# Reviewing a minibinder against a Nesterenkonia amidase

The target is an N-acetylmuramoyl-L-alanine amidase from Nesterenkonia, a type of enzyme that cleaves bacterial cell wall peptidoglycan.

Target sequence: MTQNVIWKTSPNRTVGRGGVAVDRIVIHYIVGNLAACDATFLNPDSQVSAHYGIGEGRIHQYVSVHNTAWHSGNFGFNQRSIGIEHSATPERPPTTQTLNMSIARCLTLCRQFNLNPLTAIVPHDSVVPTACPGTVDWEYIRDRTAAQM

Starting design, a 68-residue minibinder: KPSKKDAKKLYKELGEPGKPLSLKQRKKIAKKYKKFFKAFGINSSNDITHQLAESKYVRGMVRQVLKQ

Computed backbone of the complex, before any changes:
């Protein structure tokens, strides 16, 4: 499945990955919709970003997968990982469409970087203490991506 | 549709960057600016107060509305 990704280049990034190979995909929630994601990642004062945001039938890319996004709360982990944000809140879980688009993106990335989804796809709270990814069922994303490999 | 007038008012009520809002302040803002936050998919008072605790995101939302 070919996804139509819309580029919205973020200033919040480090060029390159310091020679570190990509071996993780980190699942996040926006606590808002995709417009909130854009507003945050295009604001240079926020000092945060992710590679992708998914919501409302759209997928936005803010950082090249070959560059480091500032998403995990740990710089070394940022170097080794791809961050994906999902339109959701504590009271509004992601739609089925958002989950399906995330699975398709994760499948593409795992094939591109030769990753096993069962080990590569992890939740944000496995990296640092956080409520993220909240209502995003990251295990469903992981397991469905693995089933489609 | 968030308005620039509401964005300007909200900006003032967020106070200084890096100075956290109390829960009481966040609840007051959530009630007053419900329509503003709805544009960003943050629909309930509980979700708005949660988002306001994250502080970095709301200022970006204000900035985006003011650029229009």
């Amino acid at each position: 499945m070919t996804q139509n990704v819309i580029w919205k280049t973020s200033p919040n990034r480090t060029v390159g990955r310091g020679g570190v190979a990509v071996d993780r995909i980190v699942i996040h929630y926006i606590v808002g919709n995709l417009a909130a994601c854009d507003a945050t990642f295009l604001n240079p004062d926020s000092q945060v970003s992710a590679h992708y945001g998914i919501g409302e039938g759209r997928i936005h890319q803010y950082v090249s997968v070959h560059n480091t996004a500032w998403h995990s709360g740990n710089f070394g982990f940022n170097q080794r990982s791809i961050g994906i944000e999902h339109s959701a809140t504590p009271e509004r879980p992601p739609t089925t469409q958002t989950l399906n688009m995330s699975i398709a993106r994760c499948l593409t990335l795992c094939r591109q970087f030769n990753l096993n989804p069962l080990t590569a796809i992890v939740p944000h709270d496995s990296v640092v203490p956080t409520a993220c990814p909240g209502t995003v069922d990251w295990e469903y994303i992981r397991d469905r991506t693995a089933a489609q490999m | 549709k968030p308005s620039k007038k509401d964005a300007k008012k909200l900006y003032k009520e967020l106070g200084e960057p890096g100075k956290p809002l109390s829960l009481k302040q966040r609840k007051k803002i959530a009630k007053k600016y419900k329509k503003f936050f709805k544009a960003f998919g943050i629909n309930s008072s509980n979700d708005i107060t949660h988002q306001l605790a994250e502080s970095k995101y709301v200022r970006g939302m204000v900035r985006q509305v003011l650029k229009q």

The site spans target residues V31 to V48, a mix of loop and helix, and a separate loop from T89 to R92. All structures and binding effects described here are computed, not measured in a laboratory. Each variant is built on, and compared with, the best design so far. Mutated positions always belong to the binder.

## 1. Positions 40 and 60

This variant changes F to H at position 40 and G to S at position 60. F40 rests on target A35 and A36 and makes a backbone hydrogen bond with N33, while G60 grazes target A39 and N43.

If these mutations are made, binding is likely to be far poorer. No reliable pose emerges, and the starting design stays. Polar histidine may suit the alanine patch badly, though serine could also crowd position 60.

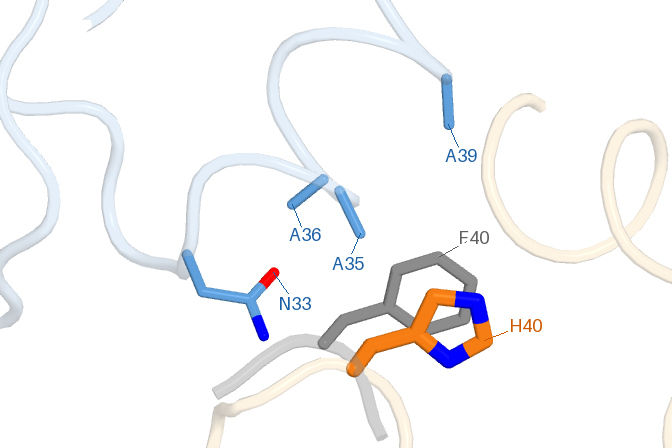
F to H at position 40, overlaid on the earlier pose near target N33, A35 and A36, with the old side chain gray, the new one orange and target residues blue. Only one of the repeated predictions is pictured each time, with dashes for its possible hydrogen bonds; the discussion ignores those that don't recur across predictions.

## 2. Positions 45 and 56

The mutations are S to P at position 45 and K to R at position 56. S45 has no stable target contact, and K56 only brushes target S46 and V48.

For the binder carrying both, the predicted association is favored, and both carry forward. R56 packs against target S46 and hydrogen bonds to its backbone, while P45 makes no lasting contact. Arginine's reach and hydrogen bond donors may help, but proline could also contribute by stiffening the start of helix 3.

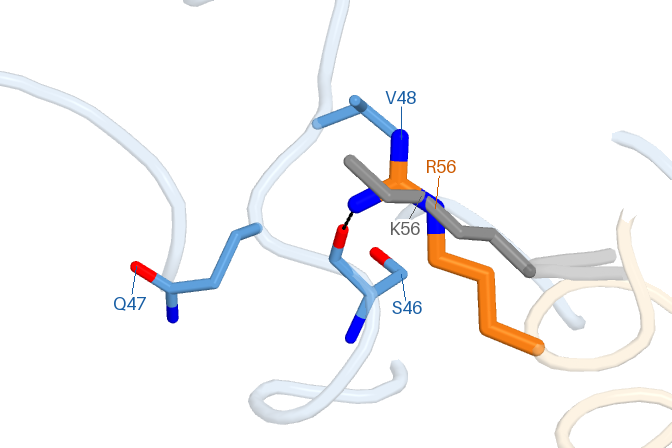
K to R at position 56, beside target S46, Q47 and V48.

## 3. Positions 41, 44, 50 and 59

Here G goes to E at position 41, S to R at 44, H to I at 50 and R to H at 59. On the target, G41's backbone hydrogen bonds to R92, S44 hydrogen bonds to E91, H50 contacts V31 and P90, and R59 grazes N43.

For this set, the model expects binding to fall sharply. With no dependable pose, it is discarded. The new charges at 41 and 44 look complementary to the target, but larger side chains may disrupt the binder's loop.

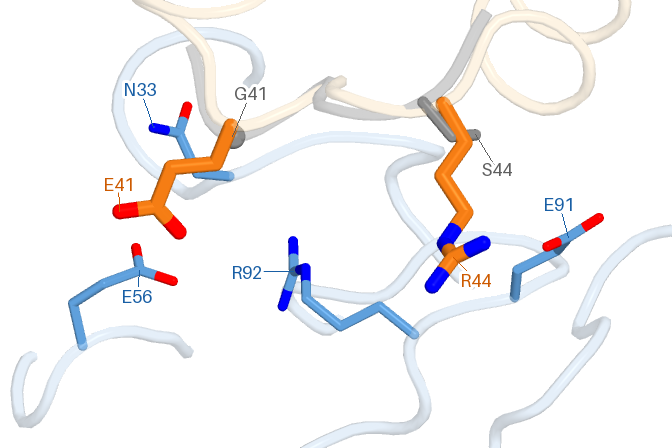
G to E at position 41 and S to R at position 44, near target N33, E91 and R92.

## 4. Positions 56 and 61

This variant changes R to E at position 56 and M to V at position 61. R56 bonds to the backbone of target S46, and M61 lies against target A39.

If both are made, binding is likely to be much poorer. The pose is uncertain and neither is kept. Glutamate cannot donate arginine's hydrogen bond, and valine may be too short to replace methionine.

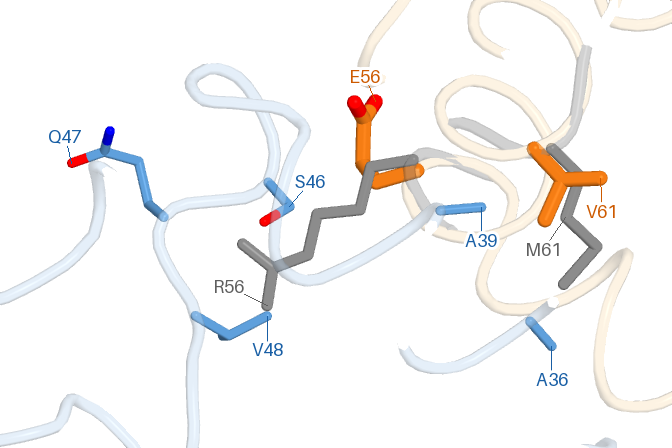
R to E at position 56 and M to V at position 61, overlaid on the earlier pose near target A39 and S46.

## 5. Positions 13, 23, 46 and 56

The mutations are E to Q at position 13, L to K at 23, N to E at 46 and R to T at 56. E13 and L23 lack stable target contacts, N46 hydrogen bonds to target E91, and R56 to target S46.

For this binder, the predicted association is strongly disfavored. It has no credible pose and is dropped. Glutamate may repel target E91, while threonine probably cannot reach target S46.

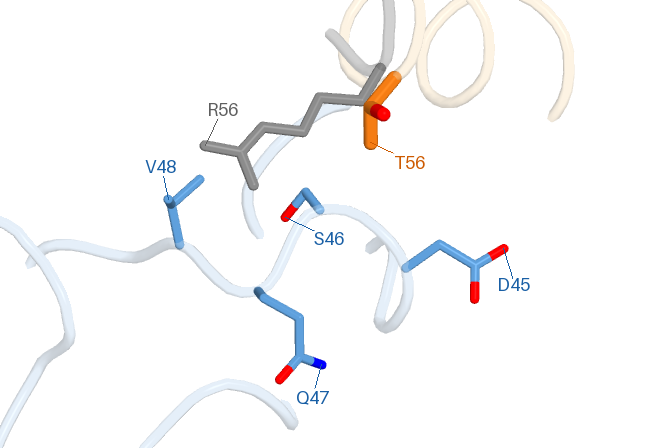
R to T at position 56, near target D45, S46 and Q47.

## 6. Positions 47, 50, 56 and 57

Here D goes to N at position 47, H to M at 50, R to L at 56 and Y to L at 57. D47 hydrogen bonds to target T89 and the E91 backbone, despite sharing E91's charge. H50 touches target V31 and P90, R56 holds target S46, and Y57 covers target T40 and V48.

For these mutations, the model expects binding to fall steeply. No clear pose forms, and none is retained. Neutralizing D47 might ease repulsion, but the simultaneous changes obscure any such benefit.

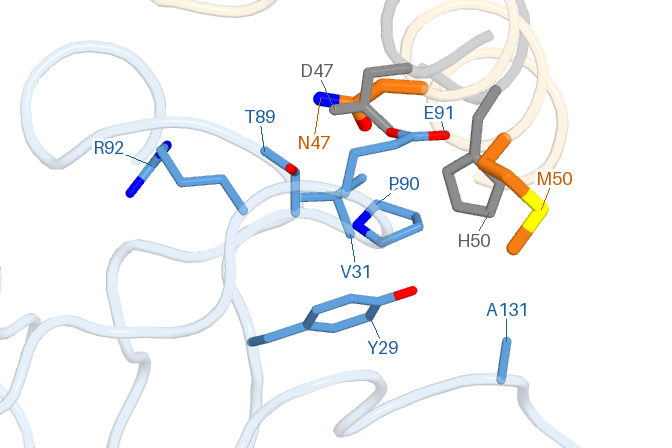
D to N at position 47 and H to M at position 50, near target V31, T89, P90 and E91.

## 7. Positions 47 and 64

This variant changes D to H at position 47 and Q to Y at position 64. D47 bonds to target T89 and E91, and Q64 rests on target A39.

If both are made, binding is likely to be far poorer. The model cannot place the binder reliably, so the pair is dropped. Either ring may be too bulky, and histidine may not reproduce aspartate's hydrogen bonds.

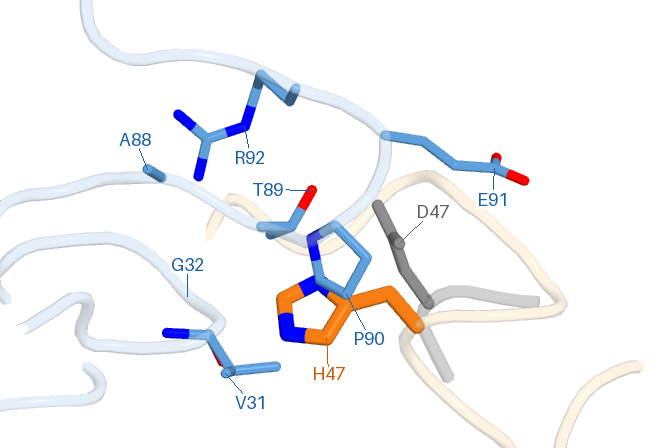
D to H at position 47, overlaid on the earlier pose near target T89, P90 and E91.

## 8. Positions 51 and 56

The mutations are Q to M at position 51 and R to A at position 56. Q51 packs against target V31 and hydrogen bonds to its backbone, as R56 does with target S46.

For the binder carrying them, the predicted association is heavily disfavored. It lacks a trustworthy pose and is set aside. Both replacements are nonpolar, so lost hydrogen bonds are a plausible cause.

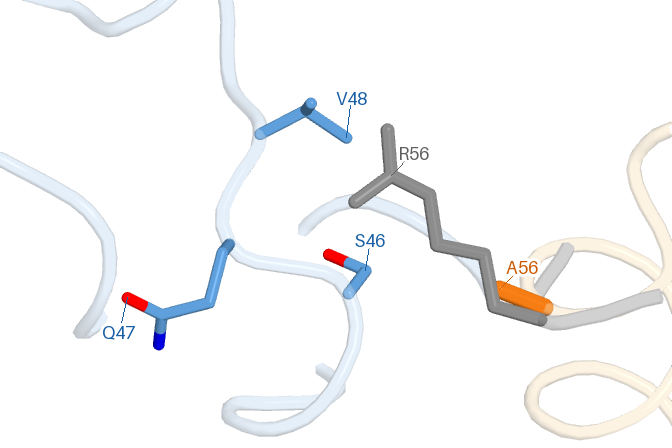
R to A at position 56, overlaid on the earlier pose near target S46, Q47 and V48.

## 9. Positions 41 and 63

Here G goes to K at position 41 and R to K at 63. G41's backbone bonds to target R92. R63 hydrogen bonds to target N43 and forms a salt bridge with target D45.

For this pair, the model expects binding to fall sharply. The pose is unresolved and neither is kept. Position 63 retains its charge, so suspicion leans toward 41, where lysine removes glycine's flexibility and could repel target R92.

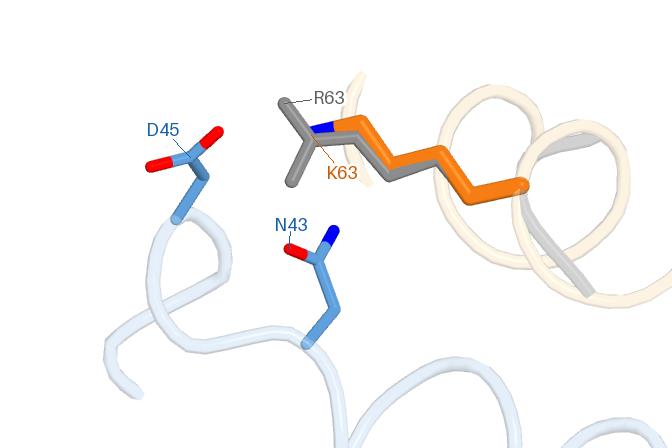
R to K at position 63, overlaid on the earlier pose near target N43 and D45.

## 10. Positions 39, 42, 56 and 64

This variant changes A to G at position 39, I to L at 42, R to E at 56 and Q to A at 64. Binder A39 makes a backbone hydrogen bond to target N33. I42, R56 and Q64 contact target G32, S46 and A39, respectively.

If these are made, binding is likely to be much poorer. No firm pose results, and the variant is dropped. Glutamate again removes the donor at 56, and glycine may loosen helix 2.

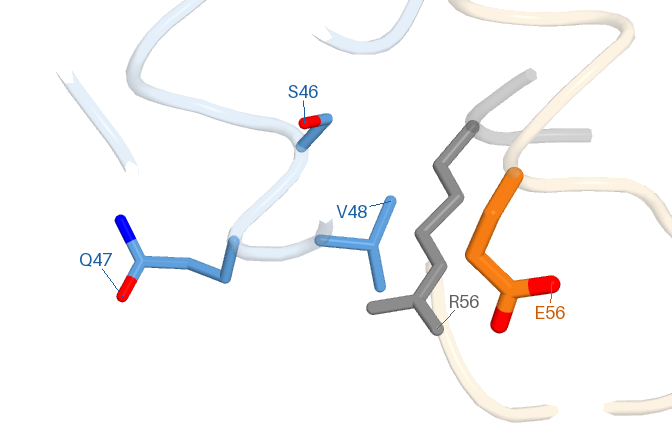
R to E at position 56, near target S46, Q47 and V48.

## 11. Positions 50 and 55

The mutations are H to I at position 50 and S to E at position 55. H50 lies against target V31 and P90, while S55 has no stable target contact.

For the binder carrying both, the predicted association is favored, and it becomes the best design so far. I50 packs against target P90 but no longer V31, and E55 makes no lasting contact. Binder M61 gains contact with target A36, while R63 loses its salt bridge to target D45.

Isoleucine plausibly suits the nonpolar proline ring, although E55 may share the credit. Its success here suggests that variant 3 suffered from its other mutations.

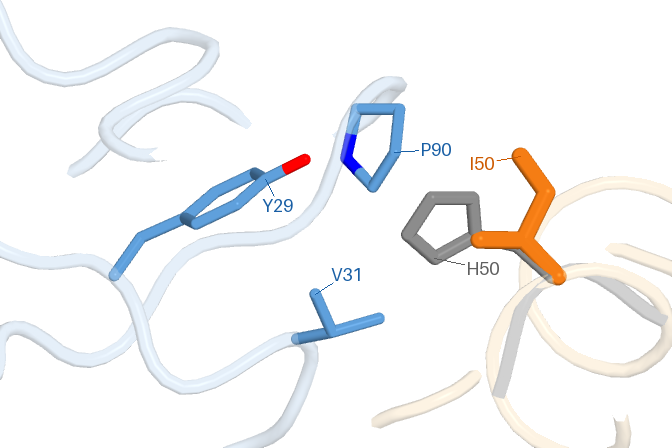
H to I at position 50, near target Y29, V31 and P90.

## 12. Positions 40, 41, 63 and 64

Here F goes to Y at position 40, G to S at 41, R to K at 63 and Q to T at 64. F40 contacts target N33, A35 and A36, and G41 bonds to target R92. R63 now only skims target L42, N43 and P44, and Q64 grazes target A39.

For this set, the model expects binding to fall steeply. It yields no reliable pose and is discarded. Even small additions at 40 and 41 may disturb their backbone hydrogen bonds.

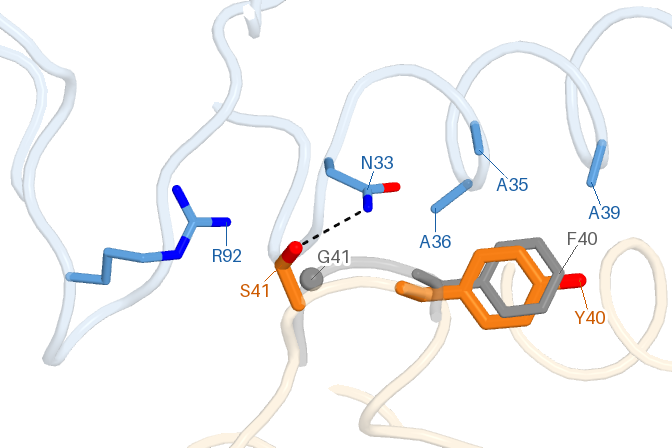
F to Y at position 40 and G to S at position 41, near target N33, A35, A36 and R92.

## 13. Positions 34 and 63

This variant changes K to P at position 34 and R to L at position 63. K34 has no stable target contact, and R63 lightly touches target L42 to P44.

If both are made, binding is likely to be far poorer, so the variant is dropped. L63 grazes target N43, P34 makes no lasting contact, and Q64 gains a hydrogen bond to the backbone of target A39. These contacts do not explain the loss, though proline may distort helix 2.

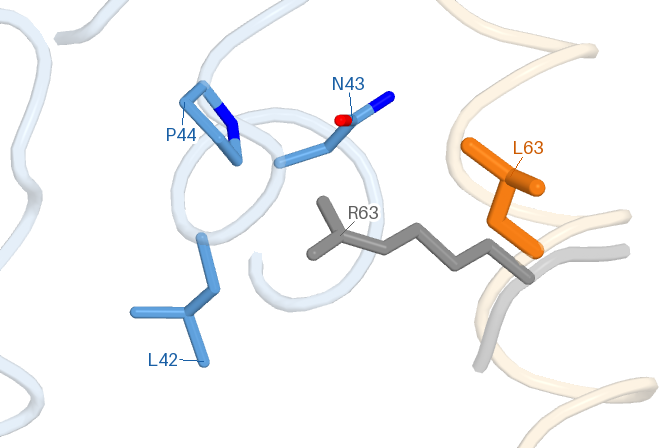
R to L at position 63, near target L42, N43 and P44.

## 14. Positions 40, 56, 60 and 64

The mutations are F to M at position 40, R to S at 56, G to D at 60 and Q to E at 64. F40 covers target A35 and A36, and R56 bonds to target S46. G60 and Q64 brush target A39, with G60 also near N43.

For this binder, the predicted association is strongly disfavored. No convincing pose appears, and nothing carries forward. Losing the ring and the arginine could each matter, as could adding acids near the target.

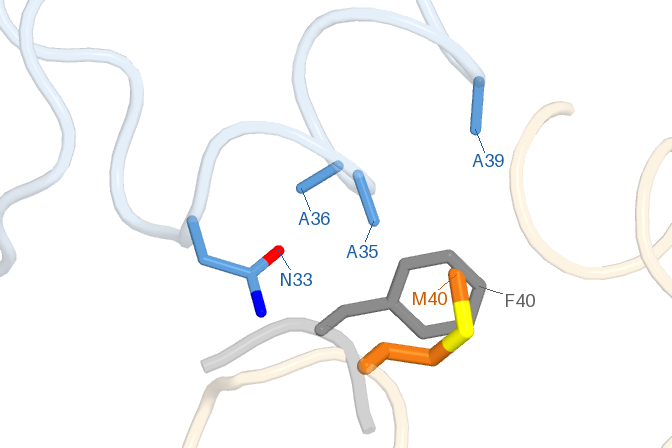
F to M at position 40, overlaid on the earlier pose near target N33, A35 and A36.

## 15. Positions 16 and 63

Here E goes to K at position 16 and R to L at 63. E16, in a loop, has no stable target contact, and R63 skims target L42 to P44.

For this pair, the model expects binding to fall sharply, and the best design so far stands. K16 makes no lasting contact and L63 only grazes target N43. The contacts leave so large a drop unexplained.

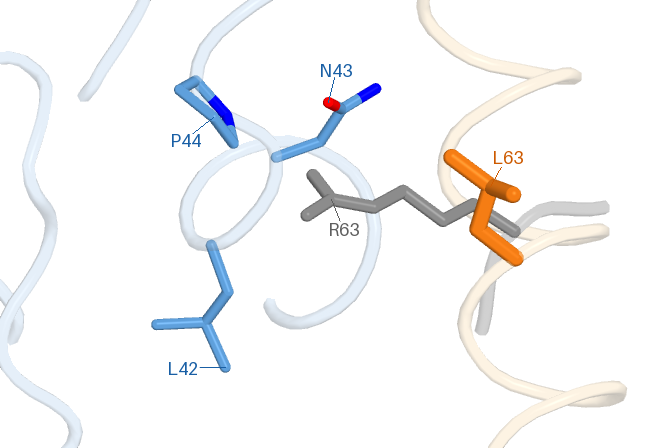
R to L at position 63, beside target L42, N43 and P44.

## 16. Positions 16, 49, 58 and 63

This variant changes E to K at position 16, T to I at 49, V to T at 58 and R to L at 63. Of the old residues, only R63 touches the target, lightly, at L42 to P44.

If all four are made, binding is likely to be better, and all carry forward. L63 grazes target N43, while the others have no stable target contact. Only I49 and T58 distinguish this from variant 15, so one or both account for the reversal. They may adjust how helices 3 and 4 sit, but the contacts offer no explanation.

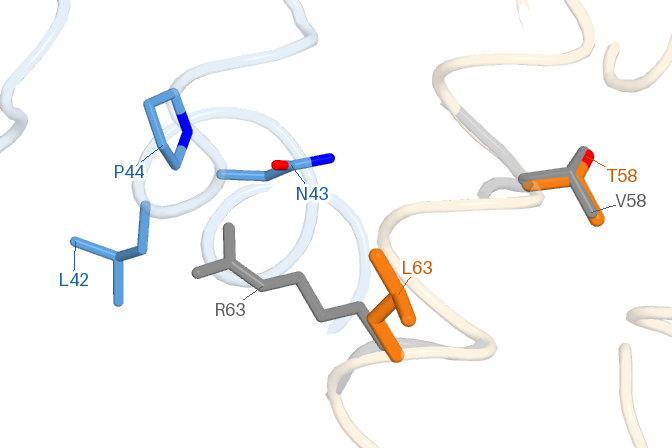
R to L at position 63 and V to T at position 58, with target L42, N43 and P44.

## 17. Positions 41 and 42

The mutations are G to R at position 41 and I to H at position 42. G41's backbone bonds to target R92, and I42 rests against target G32.

For the binder carrying both, the predicted association is heavily disfavored. The pose is unreliable and the pair is dropped. The loop may need glycine's flexibility, and histidine may pack less well than isoleucine.

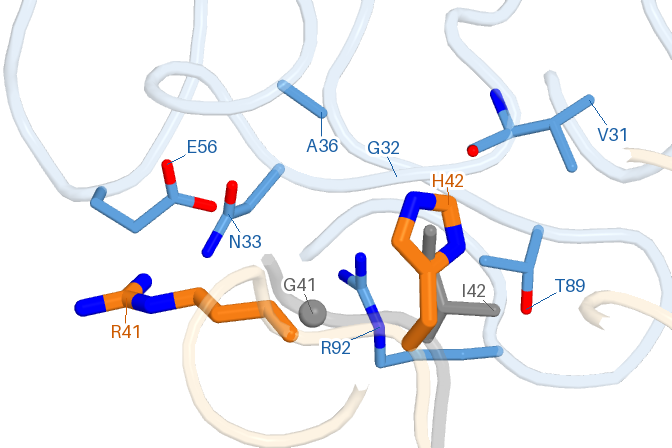
G to R at position 41 and I to H at position 42, overlaid on the earlier pose near target G32, N33 and R92.

## 18. Positions 41 and 56

Here G goes to T at position 41 and R to I at 56. The old residues hydrogen bond to target R92 and S46, respectively.

For these mutations, the model expects binding to fall steeply. No dependable pose forms, and neither is kept. Acidic, basic and neutral replacements at 41 have all accompanied losses, suggesting a shape constraint, though isoleucine also removes the donor at 56.

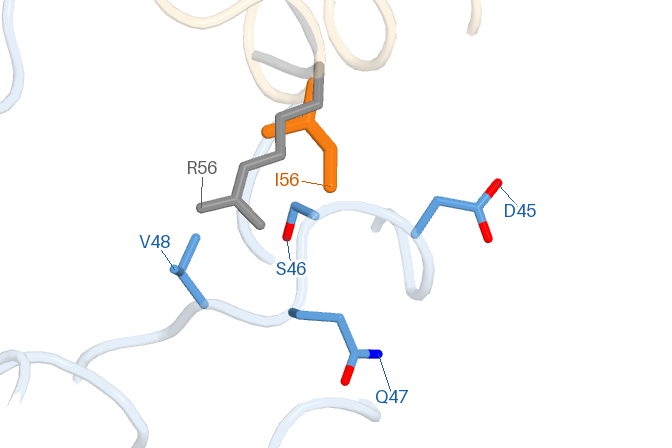
R to I at position 56, overlaid on the earlier pose near target S46, Q47 and V48.

## 19. Positions 40 and 47

This variant changes F to I at position 40 and D to E at position 47. F40 sits on target A35 and A36, and D47 hydrogen bonds to target T89 and the E91 backbone.

If both are made, binding is likely to be far poorer. The binder has no clear pose, and the variant is discarded. Both mutations conserve broad chemistry, which suggests that shape and length matter at one or both positions.

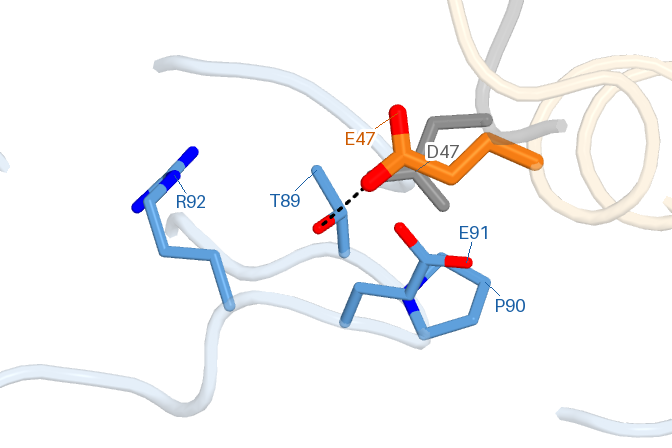
D to E at position 47, near target T89, P90, E91 and R92.

## The best design and what this target wants

Variant 16 is the best overall, combining the mutations of variants 2, 11 and 16. Its modelled interface is confident, and its predicted binding is far better than the starting design's.

Final sequence: KPSKKDAKKLYKELGKPGKPLSLKQRKKIAKKYKKFFKAFGINSPNDIIIQLAEERYTRGMVLQVLKQ

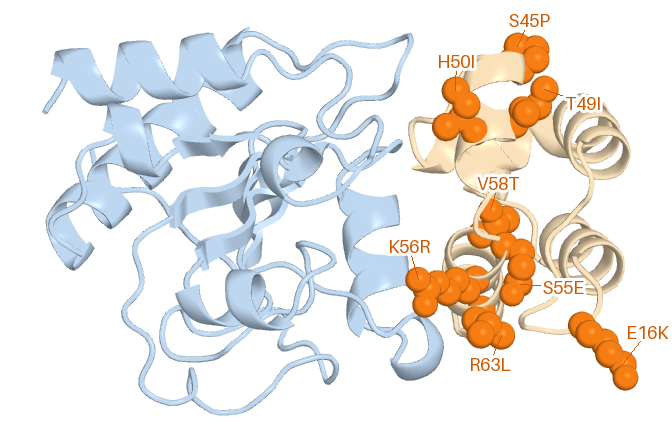
The final complex, with the target pale blue, the binder pale orange and side chains that differ from the start as orange spheres.

The predictions favor keeping binder residues 39 to 42 intact. Their backbone bonds to target N33 and R92, with phenylalanine at 40 covering target A35 and A36, glycine at 41 in the loop, and isoleucine at 42 against target G32. At target T89 and E91, they favor short hydrogen-bonding side chains: binder S44, N46 and D47. Nonpolar I50 suits target P90, and Q51 supplies a donor to the target V31 backbone.

Along helix 4, the predictions favor arginine at 56 for the target S46 backbone, aromatic Y57 over target T40 and V48, and long, nonpolar M61 over target A36 and A39, with Q64 also against A39. Position 63 can do without its salt bridge, although leucine there succeeds only alongside I49 and T58.

Every variant that replaces F40, G41, D47 or R56 loses a reliable pose. None tests such a replacement alone, so the individual blame is uncertain, but the predictions favor avoiding these substitutions, even conservative ones.